Side-chain swaps in a nanobody against a HicA family toxin

The starting design is a nanobody (VHH) that sits against strands and adjoining loops of a HicA family toxin, from a type II toxin-antitoxin system of a Gammaproteobacteria bacterium. All structures and binding effects described here are model predictions, not experimental findings.

Target sequence: MAKPCTYRKLIKILKKHDSRFVIEEKRGKGSERMILHPDIDGREAAYPVKCHGEGTELRTGTVDAILRRFNLPKNLV

Starting nanobody: QVQLQESGGGLVQAGGSLRLSCAASGSISSMKTIGWYRQAPGKQRELVAVIKSGSTDYADSVKGRFTISRDNAKNTVYLQMDSLRPEDTAVYYCNALVRYYGYRFYWGQGTQVTVSS

Predicted structure:
Amino acid sequence: MAKPCTYRKLIKILKKHDSRFVIEEKRGKGSERMILHPDIDGREAAYPVKCHGEGTELRTGTVDAILRRFNLPKNLV
Amino acid sequence: QVQLQESGGGLVQAGGSLRLSCAASGSISSMKTIGWYRQAPGKQRELVAVIKSGSTDYADSVKGRFTISRDNAKNTVYLQMDSLRPEDTAVYYCNALVRYYGYRFYWGQGTQVTVSS
């Protein structure tokens, strides 16, 4: 089971694990970020995350979904 | 539209050197996270080197032998490959994240590198 964590902590963990992770802000309400990777099992991958600041708490379900999208082990977080 | 073209591959003896180039063309507003990948027969594509704002990173198998660099004026990324080994034999691909109405990743067509013993 992935633990809940803040957005800031999750991004730090991802980038430390694989330097190819890229974070881009989306236009709109200003609260959505895109987590991007060029090559997860041969394909690009992305996950949009709603975030109201770097300290936004991400629920366990959201953390799990992100880890699955990028084929990462649950204990990374 | 962005297109990436690799060049500089070929046949070289073990211990030799090659320099790969990846040239970007088209209407480009920005390029980020540019990397070299390789795929040997029967294997999955693997990361060789990546260059992004403020940093570079390399696969352990090539550290100290390969150097990634960038010339922003020419929209070109290079991979200098020294002390080549037969296990470096593969098709080498470049990949880049490009902003054009959003961010997308683009792959080149690949260039063959063959290292003979």

Residues are numbered sequentially along each chain, not by an antibody scheme. In the binder's CDR1, Lys32 forms a salt bridge with target Glu24 and Thr33 rests on Val22. In CDR2, Lys52 hydrogen-bonds to the target backbone at Ser19 and Phe21, and Asp57 to Ser19. From CDR3, Leu97 meets Val22 and Tyr103 meets Glu24, while Phe105 lies against Leu36, His37, Pro38 and Glu44 and makes a backbone hydrogen bond with Glu44. Framework residues Tyr37 and Leu47 touch target Arg20, and Trp107 touches Asp39.

Each design below carries swaps in the binder and is compared with the parent sequence, meaning the best design up to that point.

1. Swapping Tyr100 to Arg is predicted to leave affinity about the same. Neither side chain at this CDR3 position keeps a steady contact with the target, which probably explains why such different chemistry is tolerated. Binder Thr33 loses its packing on target Val22 without evident cost. The parent sequence stays.

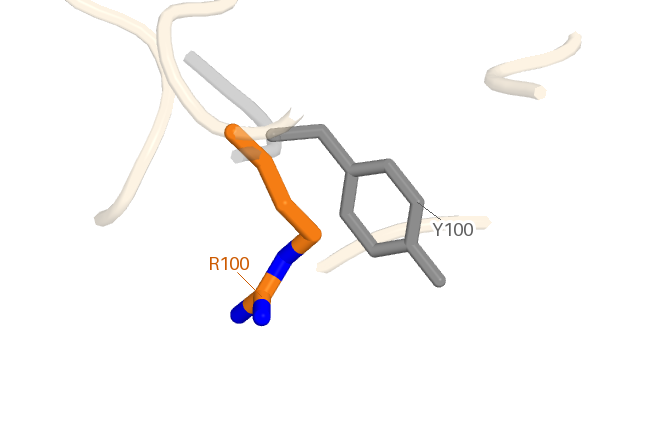
Tyr100 to Arg, with no target residue near enough to draw; close-ups show old side chains in gray, new ones in orange and target residues in blue. Throughout, dashed lines are the polar contacts of just the one model drawn; a bond that most other predictions lack is treated as absent in the text.

2. With Arg104 to Ile and Phe105 to Leu, the binder is predicted to hold the target far less firmly. In the parent, Arg104 only grazes target Glu44, whereas Phe105 spans Leu36, His37, Pro38 and Glu44. The variant cannot be placed reliably on the target. Loss of the ring is the likelier cause, though this pair does not separate the swaps, and both are dropped.

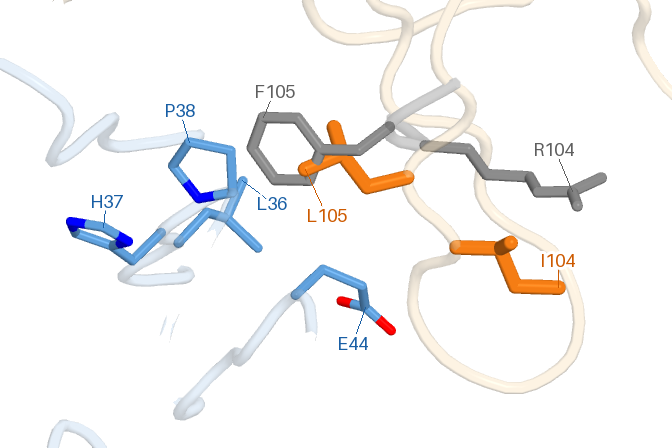
Arg104 to Ile and Phe105 to Leu, beside target Leu36, His37, Pro38 and Glu44.

3. If Lys32 is changed to Arg and Asp57 to Asn, the binder is expected to bind more strongly. Arg32 keeps the salt bridge with target Glu24 and also packs against it, as suits a broad guanidinium group. Asn57 gives up the hydrogen bond to Ser19. Binder Lys52 gains a salt bridge with Glu24, while Thr33 and Leu97 ease off Val22. Fuller engagement of Glu24 may explain the gain, but neither swap can be credited alone. Both enter the parent sequence.

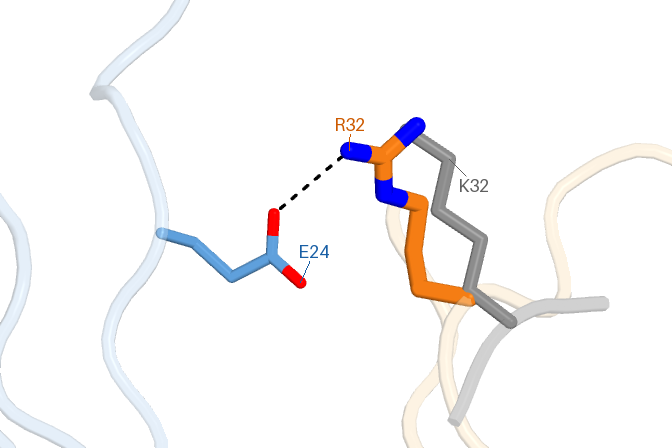
Lys32 to Arg at target Glu24, with the old binder laid onto the new pose.

4. After Thr33 to Tyr, the binder shows a predicted loss in affinity. The threonine only brushes target Val22 and Glu24. The tyrosine packs against Val22 and Pro38, and binder Leu47 gains contact with Arg20, but Lys52 loses both its Glu24 salt bridge and a hydrogen bond to the backbone of target Ile23. The bulky ring seems to add packing at the expense of more valuable polar contacts, and Thr33 stays.

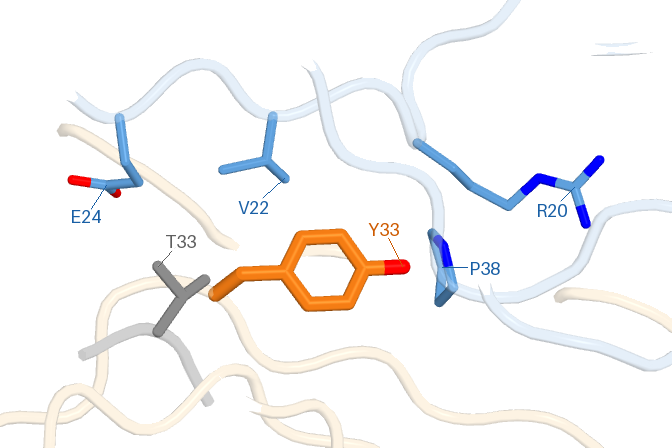
Thr33 to Tyr among target Arg20, Val22, Glu24 and Pro38.

5. The Phe105 to Tyr design gives a large computed loss in affinity. The swap adds only a hydroxyl to the ring lying against target Leu36, His37, Pro38 and Glu44, yet no dependable pose remains. The site may lack room for the hydroxyl, or a partner to compensate for burying it. Phe105 is retained.

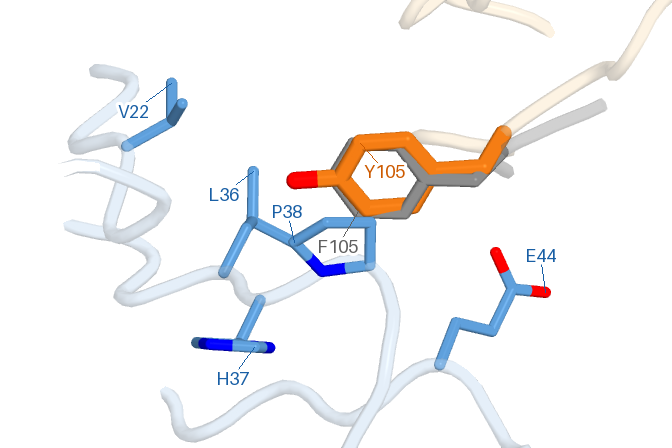
Phe105 to Tyr, with target Val22, Leu36, His37, Pro38 and Glu44.

6. Swapping Arg99 to Tyr, Tyr100 to Arg and Gly102 to Gln brings a predicted affinity gain. Binder Arg99 lies against target Arg27, putting two positive charges close together; Tyr99 keeps the packing without the repulsion. Positions 100 and 102 have no lasting target contact before or after. Relief of the repulsion is a plausible explanation, although the swaps are not isolated here. All three are carried forward.

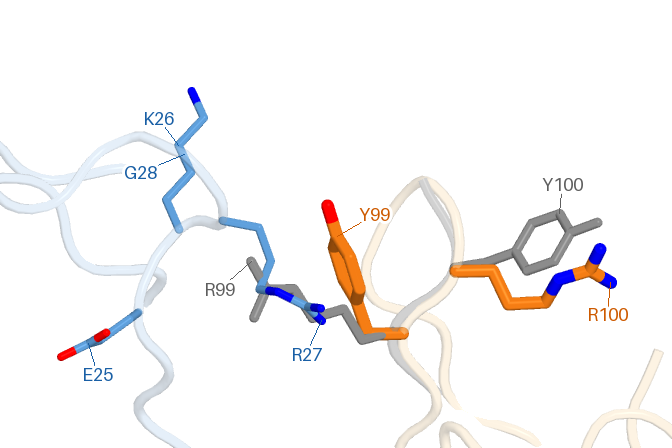
Arg99 to Tyr and Tyr100 to Arg, near target Glu25, Lys26, Arg27 and Gly28.

7. With Tyr99 to Asp and Arg104 to Asn, the modelled hold on the target is much weaker. The swaps remove the ring that rests on target Arg27 and the salt bridge that Arg104 makes with Glu44 in this parent. Aspartate could in principle pair with Arg27, but no credible pose emerges to show it. Either swap may be responsible, and neither is kept.

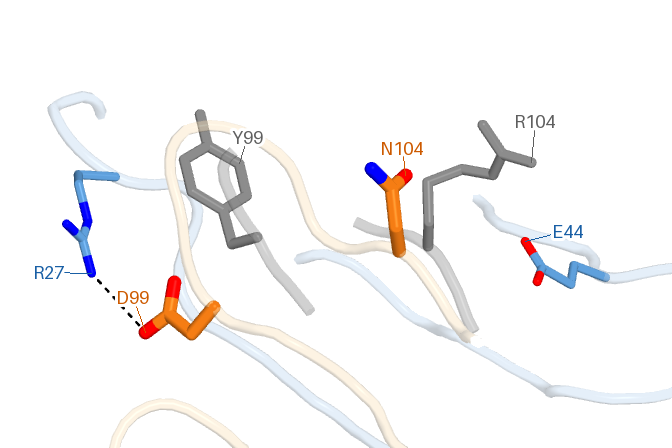
Tyr99 to Asp and Arg104 to Asn, with target Arg27 and Glu44.

8. If Phe105 to Tyr is made in the current parent sequence, binding is expected to be far weaker. The phenylalanine still covers target Leu36, His37, Pro38 and Glu44, and the tyrosine variant again has no reliable placement. The same result in two backgrounds points to the site itself disfavoring the hydroxyl. The swap is discarded.

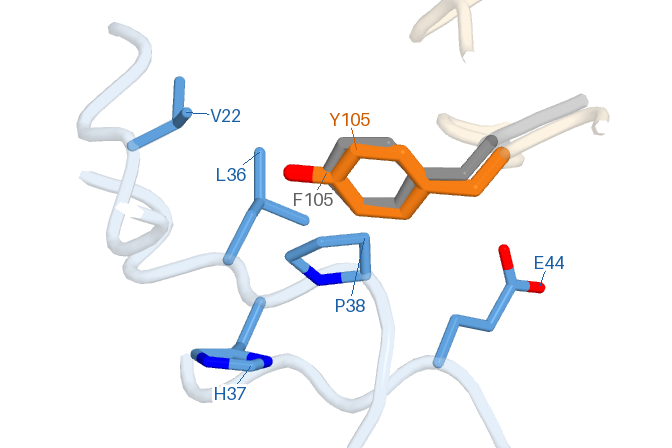
Phe105 to Tyr in the current parent, beside target Val22, Leu36, His37, Pro38 and Glu44.

9. After Asn95 to Asp, predicted affinity falls below that of the parent sequence. Asn95, at the base of CDR3, lightly touches target Pro38; the aspartate has no steady contact, although binder Leu47 gains a backbone hydrogen bond with Ser19. These small changes do not explain the loss well. An unpaired charge near the interface may be costly, and Asn95 stays.

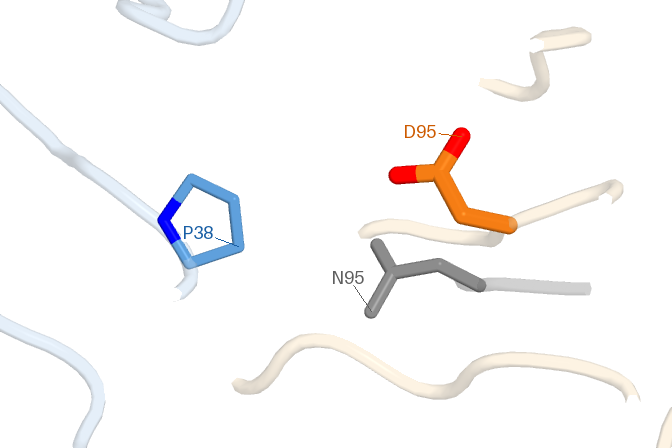
Asn95 to Asp near target Pro38.

10. The design with Phe105 to Leu alone shows a large computed drop in affinity. Leucine is hydrophobic, but it is smaller and lacks the flat face that phenylalanine presents to target Leu36, His37 and Pro38. The complex cannot be modelled with confidence, so this swap could by itself account for design 2. The parent is unchanged.

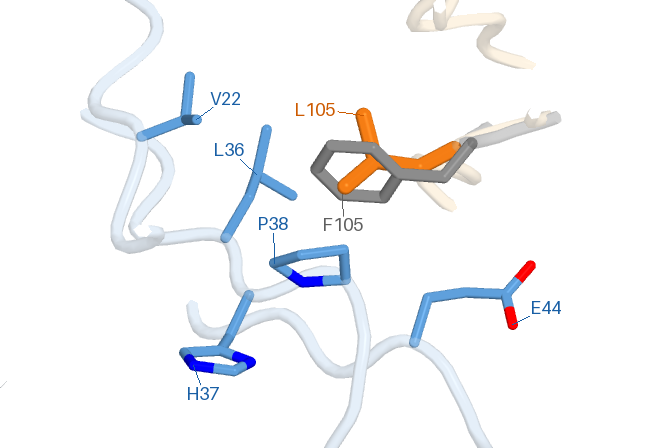
Phe105 to Leu, with target Val22, Leu36, His37, Pro38 and Glu44.

11. Swapping Lys52 to Asn, Arg104 to His and Phe105 to Tyr leads to a large predicted affinity loss. Together they alter the residues that bond to target Ile23 and Glu24, pair with Glu44 and cover the patch around Leu36. No trustworthy pose results. Since Tyr105 is already this damaging alone, little can be learned about the other two swaps, and none is adopted.

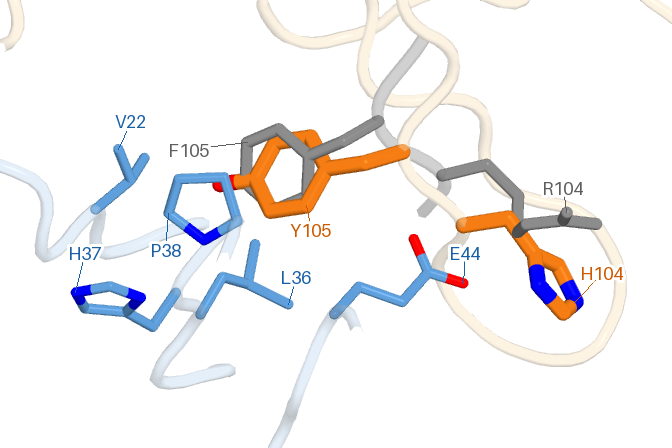
Arg104 to His and Phe105 to Tyr, beside target Val22, Leu36, His37, Pro38 and Glu44.

12. With Lys52 to Ser, the binder is predicted to grip the target much less firmly. Lys52 reaches from CDR2 to the backbone of target Ile23 and the carboxylate of Glu24, whereas Ser52 makes no steady contact. Serine can donate a hydrogen bond but is probably too short to reach this strand. The parent keeps Lys52.

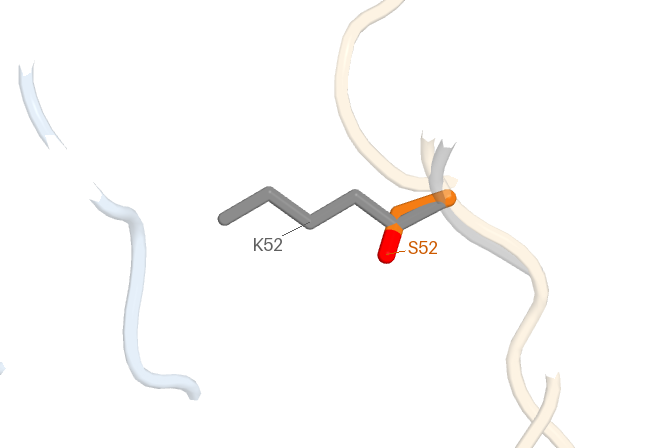
Lys52 to Ser, with the old binder laid onto the new pose and no target residue close enough to draw.

13. If Tyr99 is changed to Val, weaker binding is expected. Valine loses the packing on target Arg27, and binder Tyr103 loses a hydrogen bond to the backbone of Glu25. Both side chains are neutral, so avoiding like charges is apparently not the whole story; the larger ring may also help to position CDR3. Tyr99 remains.

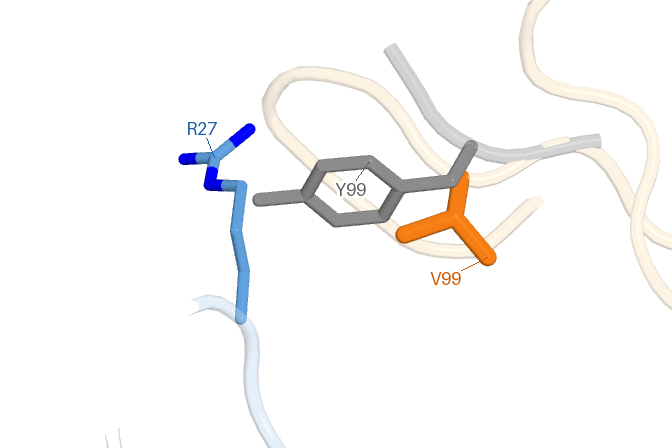
Tyr99 to Val beside target Arg27.

14. After Thr33 to Ala, the binder shows a predicted gain in affinity. Alanine gives up the faint contacts with target Val22 and Glu24, but binder Lys52 now packs against both, and Tyr103 gains a hydrogen bond to Glu24. The Tyr99 contact with Arg27 and the Tyr103 bond to Glu25 are lost. Taken with design 4, this suggests that a small residue here lets its neighbors settle onto the strand. Ala33 joins the parent sequence.

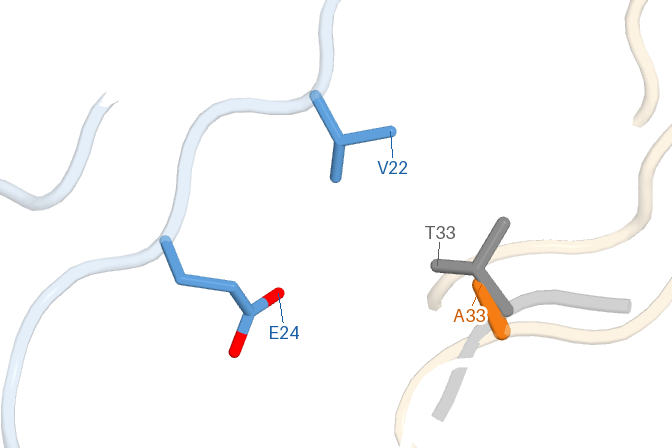
Thr33 to Ala near target Val22 and Glu24.

15. The design combining Arg32 to Lys, Leu97 to Ile and Arg104 to Lys has a much lower computed affinity. In the parent, the arginines form salt bridges with target Glu24 and Glu44, respectively, and Leu97 rests on Leu36. Each swap preserves charge or hydrophobicity, yet the variant finds no convincing pose. Side-chain shape probably matters, though at which position is unresolved. All three are dropped.

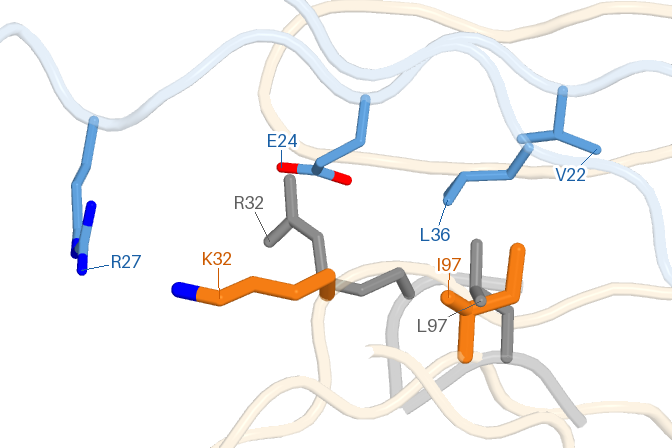
Arg32 to Lys and Leu97 to Ile, with target Val22, Glu24, Arg27 and Leu36.

16. Swapping Phe105 to Ile carries a large predicted affinity loss. In this parent the ring touches target Val22 as well as Leu36, His37, Pro38 and Glu44, and with isoleucine the pose becomes uncertain. Alongside the leucine and tyrosine results, this suggests a site that needs a flat ring with no polar tip. Phe105 stays.

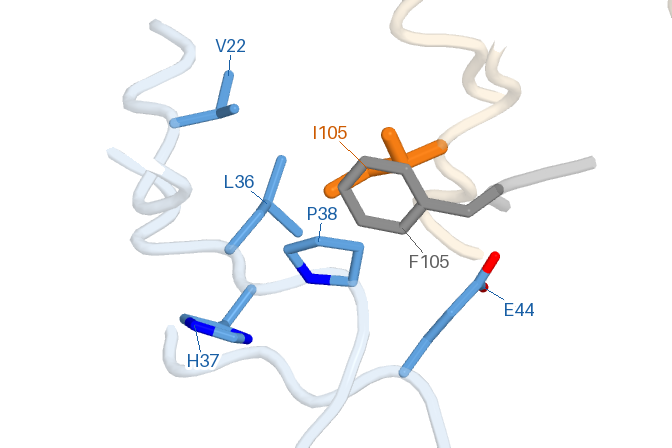
Phe105 to Ile among target Val22, Leu36, His37, Pro38 and Glu44.

17. With Arg32 to Asn, Lys52 to Arg and Tyr103 to Thr, the modelled hold is far weaker. All three parent residues bond to target Glu24; Lys52 also contacts Val22 and Ile23, and Tyr103 lies against Lys26, Met34 and Leu36. The variant has no reliable pose. Disturbing the whole group around Glu24 is a likely cause, but individual effects cannot be assigned, and the parent stands.

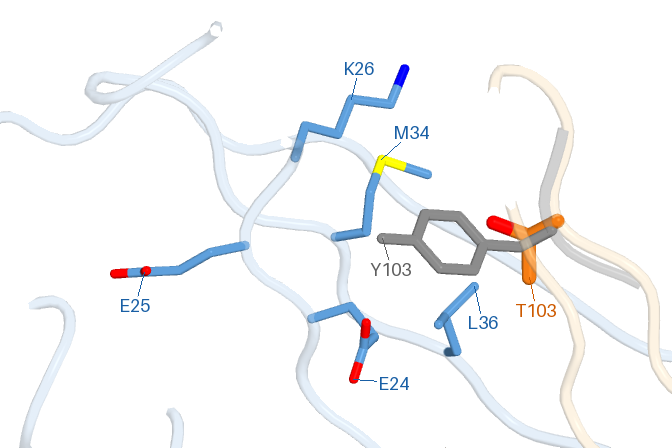
Tyr103 to Thr beside target Glu24, Glu25, Lys26, Met34 and Leu36, with the variant laid onto the earlier design's pose.

18. If Lys52 is changed to His, the binder is expected to bind more strongly. Histidine keeps the packing on target Val22 and the hydrogen bond to the Ile23 backbone, and meets Glu24 with a hydrogen bond instead of a salt bridge. Binder Tyr103 regains its bond to the Glu25 backbone, although Arg32 now lies near the like-charged Arg27. Given the serine result, reach and hydrogen bonding seem to matter more here than charge, and the ring's rigidity may help. His52 is kept.

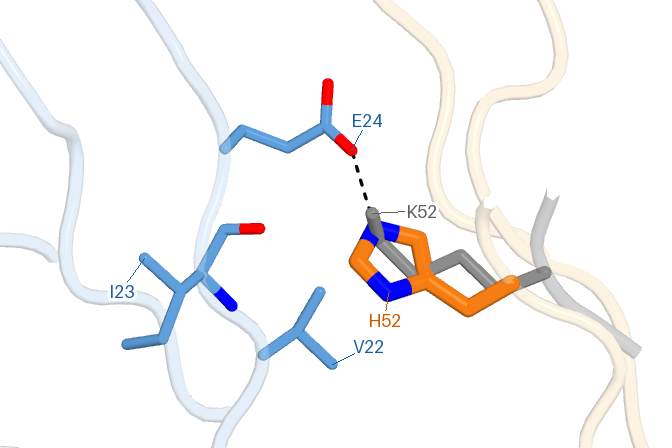
Lys52 to His against target Val22, Ile23 and Glu24.

Design 18 is the best overall, with a confidently modelled interface and predicted binding far stronger than at the start. It carries Lys32 to Arg, Thr33 to Ala, Lys52 to His, Asp57 to Asn, Arg99 to Tyr, Tyr100 to Arg and Gly102 to Gln.

Final nanobody: QVQLQESGGGLVQAGGSLRLSCAASGSISSMRAIGWYRQAPGKQRELVAVIHSGSTNYADSVKGRFTISRDNAKNTVYLQMDSLRPEDTAVYYCNALVYRYQYRFYWGQGTQVTVSS

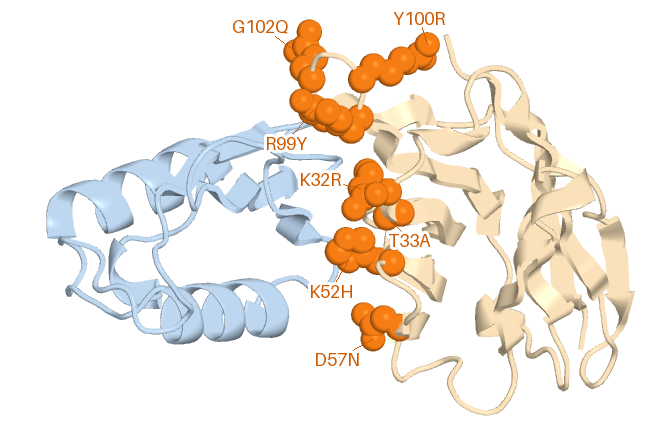
The whole final complex, with the target in pale blue, the binder in pale orange and side chains that differ from the start as orange spheres.

On this target, the predictions favor a binder that covers the patch around Val22, Leu36 and Pro38 while bonding to the strand from Ile23 to Glu25. The patch calls for phenylalanine at binder position 105, supported by Leu97 and by framework Tyr37 and Trp107. Target Glu24 is served by Arg32, Tyr103 and a side chain at 52 long enough to hydrogen-bond to both it and the Ile23 backbone, with histidine the best of those tried. Position 33 is best kept small. Tyrosine is favored over valine at 99, although its contact with Arg27 does not persist. Arg104 is prudent to retain, though it is never changed alone.

The predictions disfavor tyrosine, leucine or isoleucine at 105, a bulky ring at 33, a short side chain at 52 and aspartate at 95. Swaps that look conservative also call for caution, since this surface appears to select for shape as well as chemical class.